Scientist: The target is a tail fiber assembly protein from Enterobacteriaceae.

Target sequence: MNYWFSPKNNAFYPVALKESYEAAGSLPDDIIDVSDDIFIEFSGTPPEGKTRSVGADSMPCWEDLPVESLSKEELKAQARRLRDYLLKPLIK

Starting minibinder: GVKLSEEEVREIIKVAKELGDYEYEIRRIDGETYYVITIFQYNNVIIIIYNKDTGEAIIIHPPYKRLKR

Predicted complex (target, then binder):
Amino acid sequence: MNYWFSPKNNAFYPVALKESYEAAGSLPDDIIDVSDDIFIEFSGTPPEGKTRSVGADSMPCWEDLPVESLSKEELKAQARRLRDYLLKPLIK
Amino acid sequence: GVKLSEEEVREIIKVAKELGDYEYEIRRIDGETYYVITIFQYNNVIIIIYNKDTGEAIIIHPPYKRLKR
């Protein structure tokens, strides 16, 4: 098992980062082991009109993408802004 | 920040390549070399900023704001 899934956060956590998460206190308390097949299916590009959600079994599932959702490119721009924000204190 | 070995960082980059949707850059900041890795996971992002010279890293998993408002 190479990945955990947190139902509360709807997010996958690489097991390779275990020590880093523990040192930072940032590993959620609800992680579960998931197969690599589950990770591959639900961490990639969703089927058209779908987004990853959490099912009643606490496992990833596909649900209809809300009409008001940001696009993939808008989400990536959000991530780049956060990355740049984190880099800013390092630049002199 | 947390300490990572170069081997741990290589493993993270390998994982990012398997995910297929990521950005990776090397930056020199104030004489130090940083590996900056961004892994896009539709509902969240993984951001790793690793200082190769000290071994220190910042690793975060923020959720996206998914709605326009």
């Amino acid at each position: 098992m190479n990945y955990w899934f947190s139902p509360k956060n709807n997010a996958f956590y690489p097991v390779a980062l275990k020590e880093s998460y523990e040192a930072a206190g940032s590993l959620p308390d609800d992680i579960i082991d998931v197969s690599d097949d589950i990770f591959i299916e639900f961490s990639g590009t969703p089927p058209e009109g779908k987004t990853r959600s959490v099912g009643a079994d606490s496992m990833p599932c596909w649900e209809d993408l809300p009409v008001e959702s940001l696009s993939k490119e808008e989400l990536k721009a959000q991530a780049r802004r956060l990355r740049d924000y984190l880099l800013k204190p390092l630049i002199k | 920040g947390v300490k990572l070995s170069e081997e741990e960082v290589r493993e993270i980059i390998k994982v990012a390549k398997e995910l297929g949707d990521y950005e990776y850059e090397i930056r020199r900041i104030d004489g130090e070399t940083y590996y900056v890795i961004t892994i896009f996971q539709y509902n969240n992002v993984i951001i790793i900023i690793y200082n190769k010279d000290t071994g220190e890293a910042i690793i975060i998993h923020p959720p996206y704001k998914r709605l326009k408002r």

Every structure and binding effect here is computed, not measured. What do the binder substitutions R27→L and I47→T do?

Colleague: They make a much poorer predicted binder, with no reliable pose. In the parent sequence, R27 rests on target L87, and I47 on target L82, R83 and L86. Threonine may be too small and polar for that largely hydrophobic patch, though either substitution could be responsible.

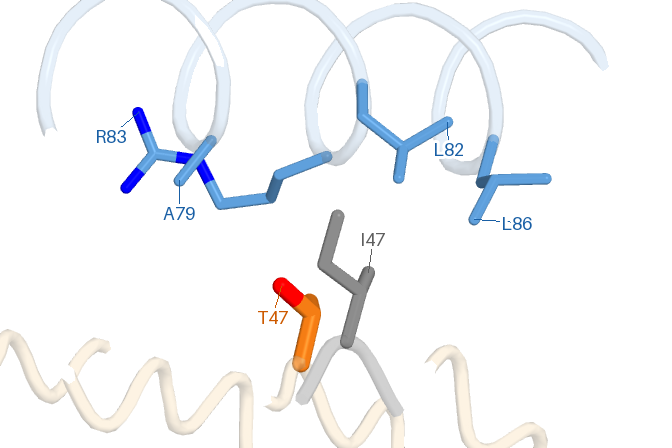
I47→T beside target A79, L82, R83 and L86, with the old side chain gray, the new one orange and target residues blue. The close-ups each come from a single predicted structure, whose polar contacts are dashed; the description keeps to bonds found in a majority of the models.

Scientist: What about F40→W in the second strand, with K65→E in the tail?

Colleague: That is a far poorer predicted binder, and its placement is uncertain. F40 fits against target K76 and A79, where tryptophan may be too bulky. K65 hydrogen-bonds to target Q78 through its backbone, so that contact says little about reversing the charge.

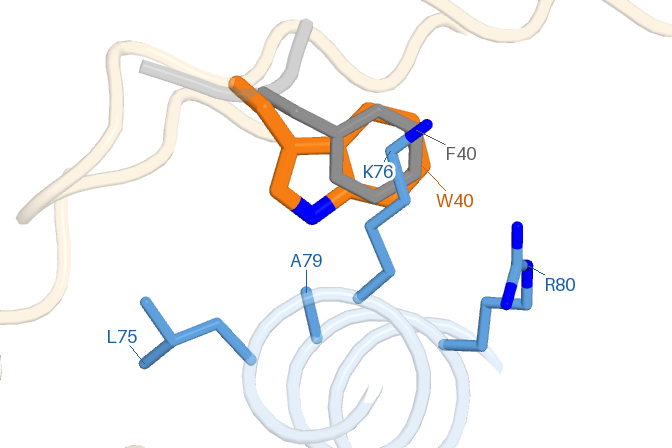
F40→W with target L75, K76, A79 and R80.

Scientist: And I12→V with E23→L?

Colleague: Again a much poorer predicted binder, without a trustworthy pose. I12, in the helix, touches target L17, and valine has less reach. E23, in the first strand, forms salt bridges with target R80 and R83. Leucine cannot pair with those charges, which plausibly contributes.

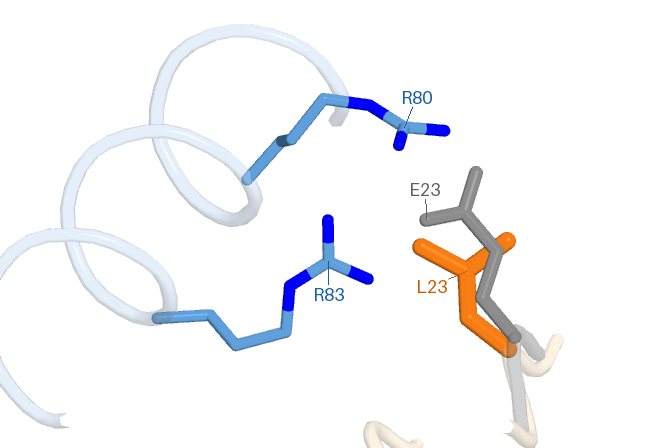
E23→L with target R80 and R83.

Scientist: How do V36→L and H61→D fare?

Colleague: The pair gives a far poorer predicted binder with no settled pose. V36 sits against target R83 and L87. H61, in a loop, lies against target Y13 and Y21 and hydrogen-bonds to the latter. Aspartate would probably be a weak substitute for a ring among these aromatics.

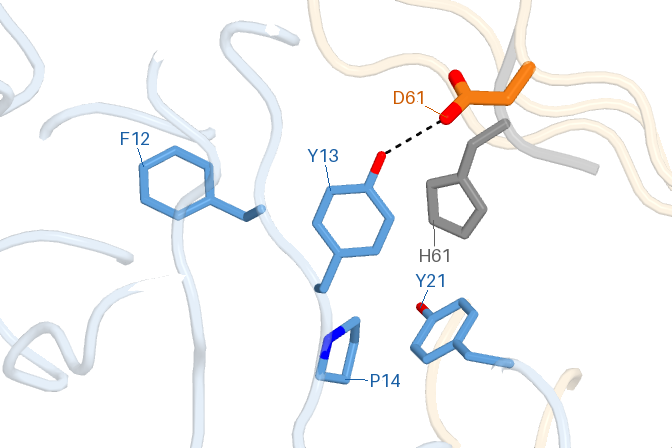
H61→D with target F12, Y13, P14 and Y21.

Scientist: Suppose we combine F40→Y and I49→P.

Colleague: You get a much poorer predicted binder, which cannot be placed with confidence. Tyrosine adds a hydroxyl to the ring facing target K76 and A79. I49 covers target L86 and L87 from the third strand, and proline, lacking a backbone NH, could disrupt that sheet.

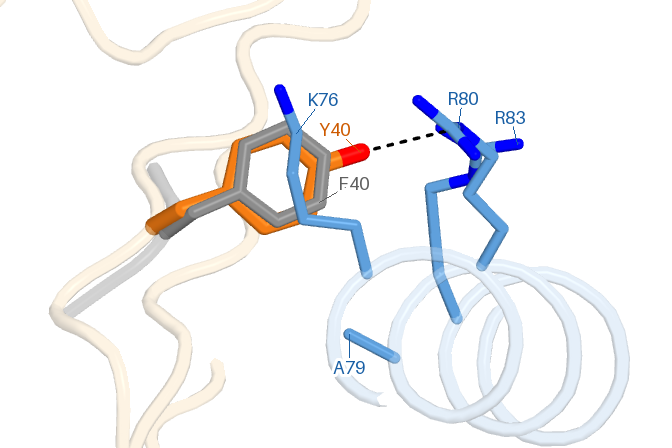
F40→Y with target K76, A79, R80 and R83.

Scientist: What happens with E18→Q and Y34→H?

Colleague: This too is a far poorer predicted binder with no dependable pose. E18 only grazes target Y3, while Y34, in the second strand, leans on target L90. A smaller, more polar ring may cover that leucine less well.

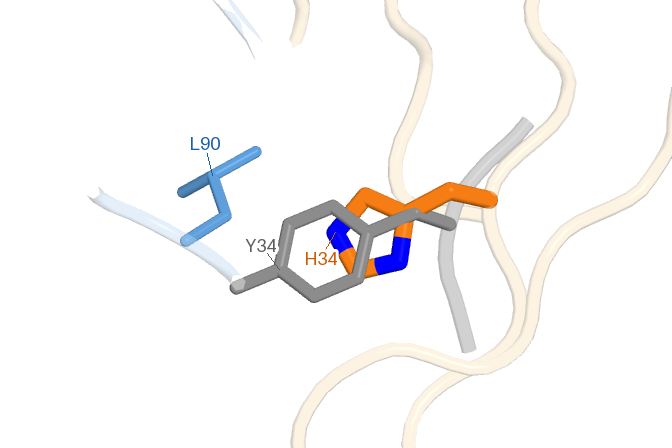
Y34→H with target L90.

Scientist: Take E8→M in the helix and I59→F in the fourth strand.

Colleague: That makes a much better predicted binder, and it becomes the parent sequence. E8 sits near the like charge of target E19, whereas methionine packs against it. I59 hardly reaches target S20 and Y21, but phenylalanine settles against both and A24. Binder V15, L19 and I58 also gain contacts, while N43, P62 and K65 lose some. Relieved repulsion and fuller packing may both help.

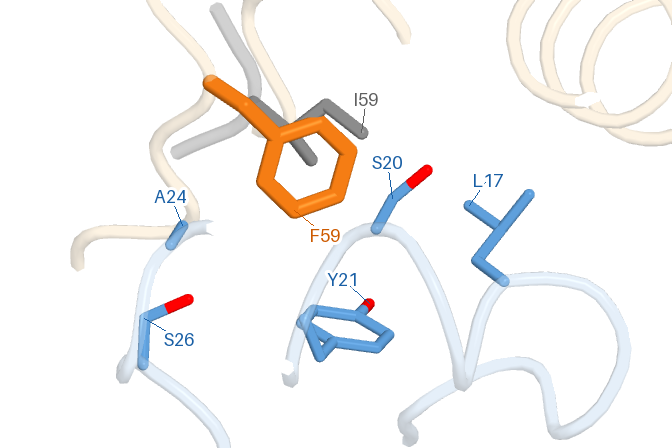
I59→F with target L17, S20, Y21, A24 and S26.

Scientist: What do L4→E and E11→G do to that?

Colleague: They yield a far poorer predicted binder. L4, near the N-terminus, rests on target S20, and E11 skims target A16 and L17. Neither replacement keeps a steady contact, and glycine may loosen the helix. Binder V2 also leaves target A23 and A24, and new salt bridges elsewhere apparently do not compensate.

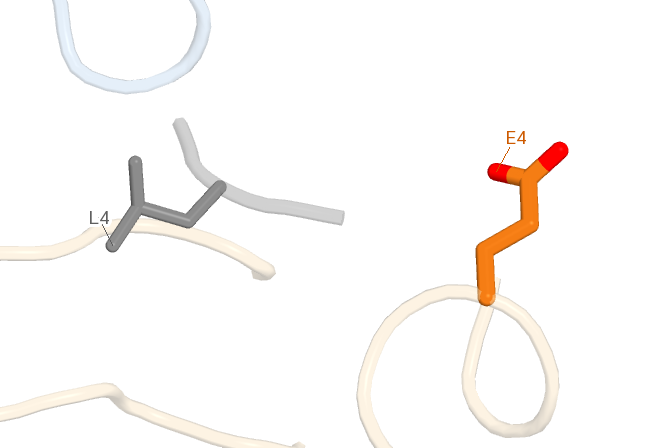
L4→E, with the old binder overlaid on the new pose and no target residue near enough to draw.

Scientist: And T38→R with K68→W?

Colleague: A much poorer predicted binder results, with no reliable pose. T38, in the second strand, just brushes target R83, so arginine could bring like charges together. K68 shares a backbone hydrogen bond with target E68 and lies against it and L70, an arrangement that bulky tryptophan might disturb.

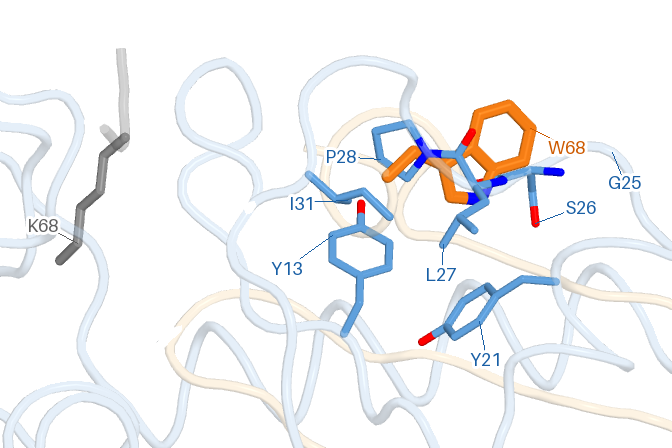
K68→W, overlaid on the earlier design's pose, with target residues including Y13, Y21, S26 and L27.

Scientist: How about D30→N with T38→L?

Colleague: This is a better predicted binder, so both carry forward. D30, in a loop, scarcely meets target K92, while asparagine hydrogen-bonds to the backbone of target L90. Leucine improves on threonine's glancing contact by packing against target R80 and R83, presumably along their nonpolar stems. Binder F40, Y42 and I47 give up some packing, and the two substitutions' shares of the gain are unknown.

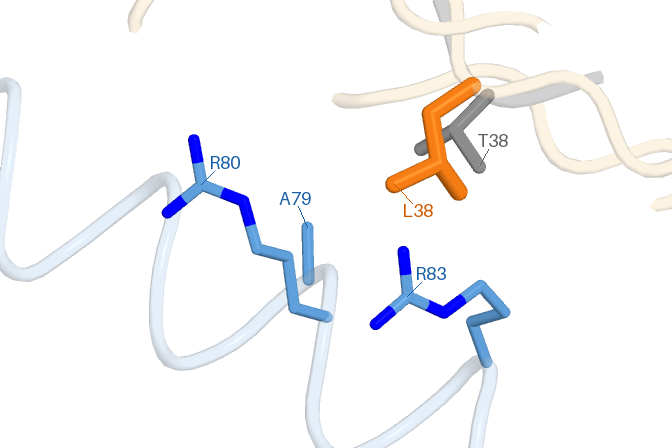
T38→L with target A79, R80 and R83.

Scientist: What comes of L19→I and L67→I?

Colleague: It is about as good a predicted binder as the parent sequence, which stays. At helix position 19, isoleucine keeps target F39 but loses Y3. In the tail, position 67 trades target Q78 for E68. Binder Y42 gains target K72 and F40 loses target A79, so the shifts may roughly cancel.

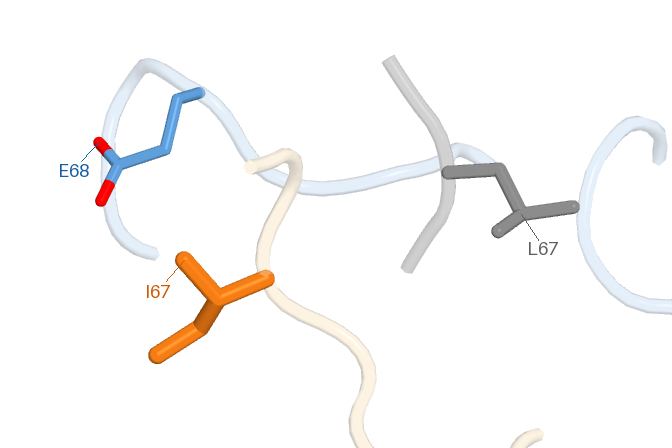
L67→I with target E68, the old binder overlaid on the new pose.

Scientist: And V36→I alongside F40→Y?

Colleague: Together they make a poorer predicted binder. Isoleucine keeps valine's contacts with target R83 and L87, but tyrosine holds only target K76, losing A79. Binder R27 also slips off target L87, although I60 gains target L82. The enlarged side chains may seat this strand less snugly.

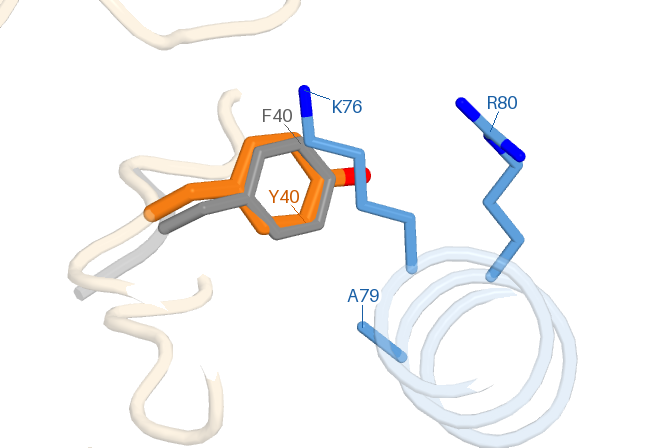
F40→Y with target K76, A79 and R80.

Scientist: What if F59→I is paired with K65→L?

Colleague: Then it is a much poorer predicted binder. F59 spans target L17, S20, Y21 and A24, while isoleucine reaches only S20 and A24. Position 65 loses its backbone hydrogen bond to target Q78, and binder I58 leaves target L86. This is consistent with the phenyl ring mattering, without isolating it.

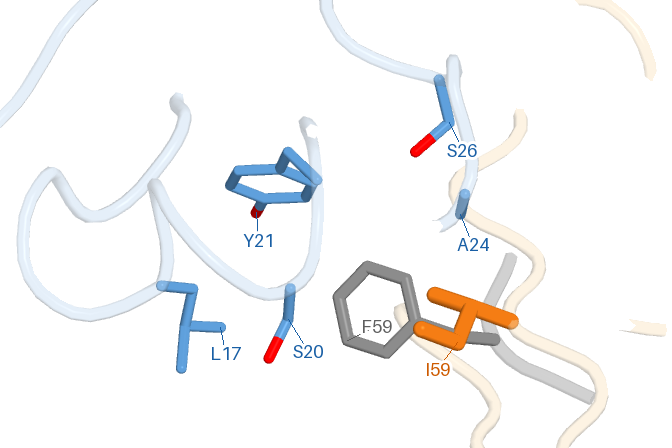
F59→I with target L17, S20, Y21, A24 and S26.

Scientist: And F59→W with P62→Q?

Colleague: That variant is a poorer predicted binder. Tryptophan keeps target S20, Y21 and A24 and hydrogen-bonds to S26, but misses L17. Loop position 62 barely reaches target L82 either way. Binder R27 and I46 lose target L87 and P14, respectively, so the larger ring or the missing proline may shift the fit.

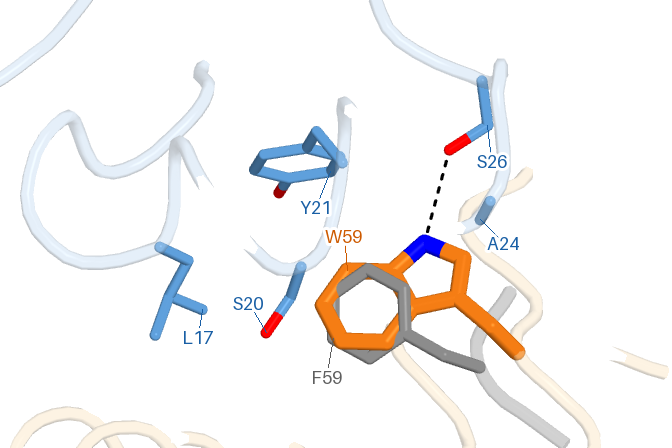
F59→W with target L17, S20, Y21, A24 and S26.

Scientist: Where do R27→F and R66→L leave us?

Colleague: With a far poorer predicted binder. Phenylalanine removes the like-charge pairing of R27 with target R83, but it barely retains target L87, which binder V36 loses too. R66 only skirts target E68, S69, L70 and Q78, and leucine makes no lasting contact. Weaker cover of L87 may contribute, though the contacts hardly explain so large a drop.

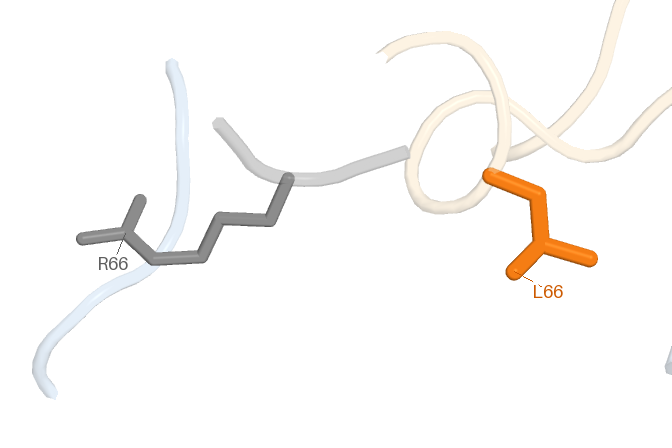
R66→L, with the old binder overlaid on the new pose and no target residue near enough to draw.

Scientist: What about D21→A and E25→R, both in the first strand?

Colleague: They produce a much poorer predicted binder whose pose is uncertain. Alanine cannot make the salt bridges that D21 forms with target K72 and K76. E25 lies at the fringe of target R83, where arginine could be repelled. Both probably weaken the match to this positive surface.

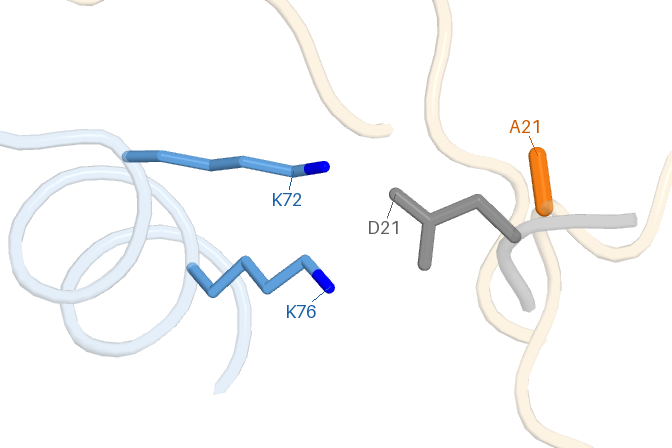
D21→A with target K72 and K76, the variant overlaid on the earlier design's pose.

Scientist: And Y42→V with L67→I?

Colleague: That is a better predicted binder, and both are kept. Valine preserves this loop's contact with target P46, while position 67 moves from target Q78 to P66. Binder N43 switches its hydrogen bond to the backbone of target R52, and N44 and R66 gain bonds to the backbones of target N10 and L70, respectively. A smaller residue may let the loop settle closer. L67→I also appears in the variant with little net change, which hints at valine without proving it.

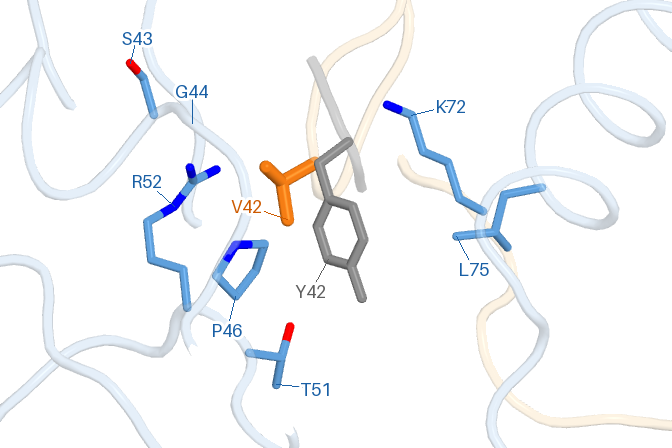
Y42→V with target residues including G44, P46, T51, R52 and K72.

Scientist: Which design is best overall?

Colleague: That one, a much better predicted binder than the start, with a confidently modelled interface. It carries E8→M, D30→N, T38→L, Y42→V, I59→F and L67→I.

Final sequence: GVKLSEEMVREIIKVAKELGDYEYEIRRINGETYYVILIFQVNNVIIIIYNKDTGEAIFIHPPYKRIKR

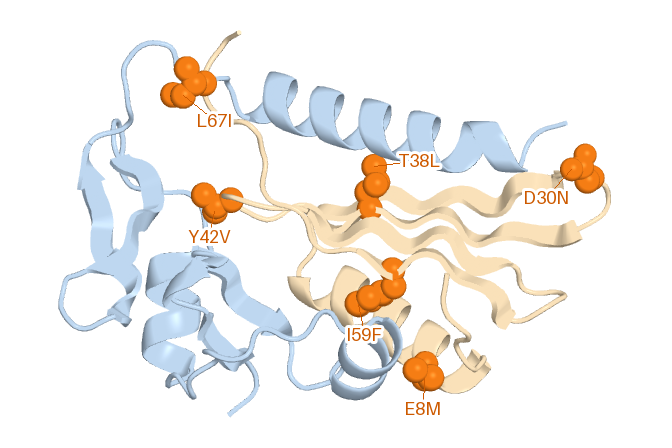
The final complex, with the target pale blue, the binder pale orange and side chains that differ from the start as orange spheres.

Scientist: So what does this target want from a binder?

Colleague: The predictions favor a largely hydrophobic sheet against the target helix bearing A79, L82, L86, L87 and L90, supplied by binder Y34, V36, F40, I47 and I49. Along that helix's basic residues, they favor acidic binder D21 for target K72 and K76, acidic E23 for target R80 and R83, and leucine at 38 against those arginines.

Around target L17 to A24, they favor nonpolar binder L4, M8 and I12, phenylalanine at 59, and H61 against the tyrosines. At the edges, the best design has a compact valine at 42, asparagines at 30, 43 and 44 bonding to target backbone, and a tail held by backbone hydrogen bonds.

Because substitutions come in pairs, each caution is an inference. The predictions argue against new positive charge near target R83, negative charge beside target E19, larger rings at binder positions 40 or 59, proline in the third strand, glycine in the helix, and polar replacements for the side chains covering the target's leucines.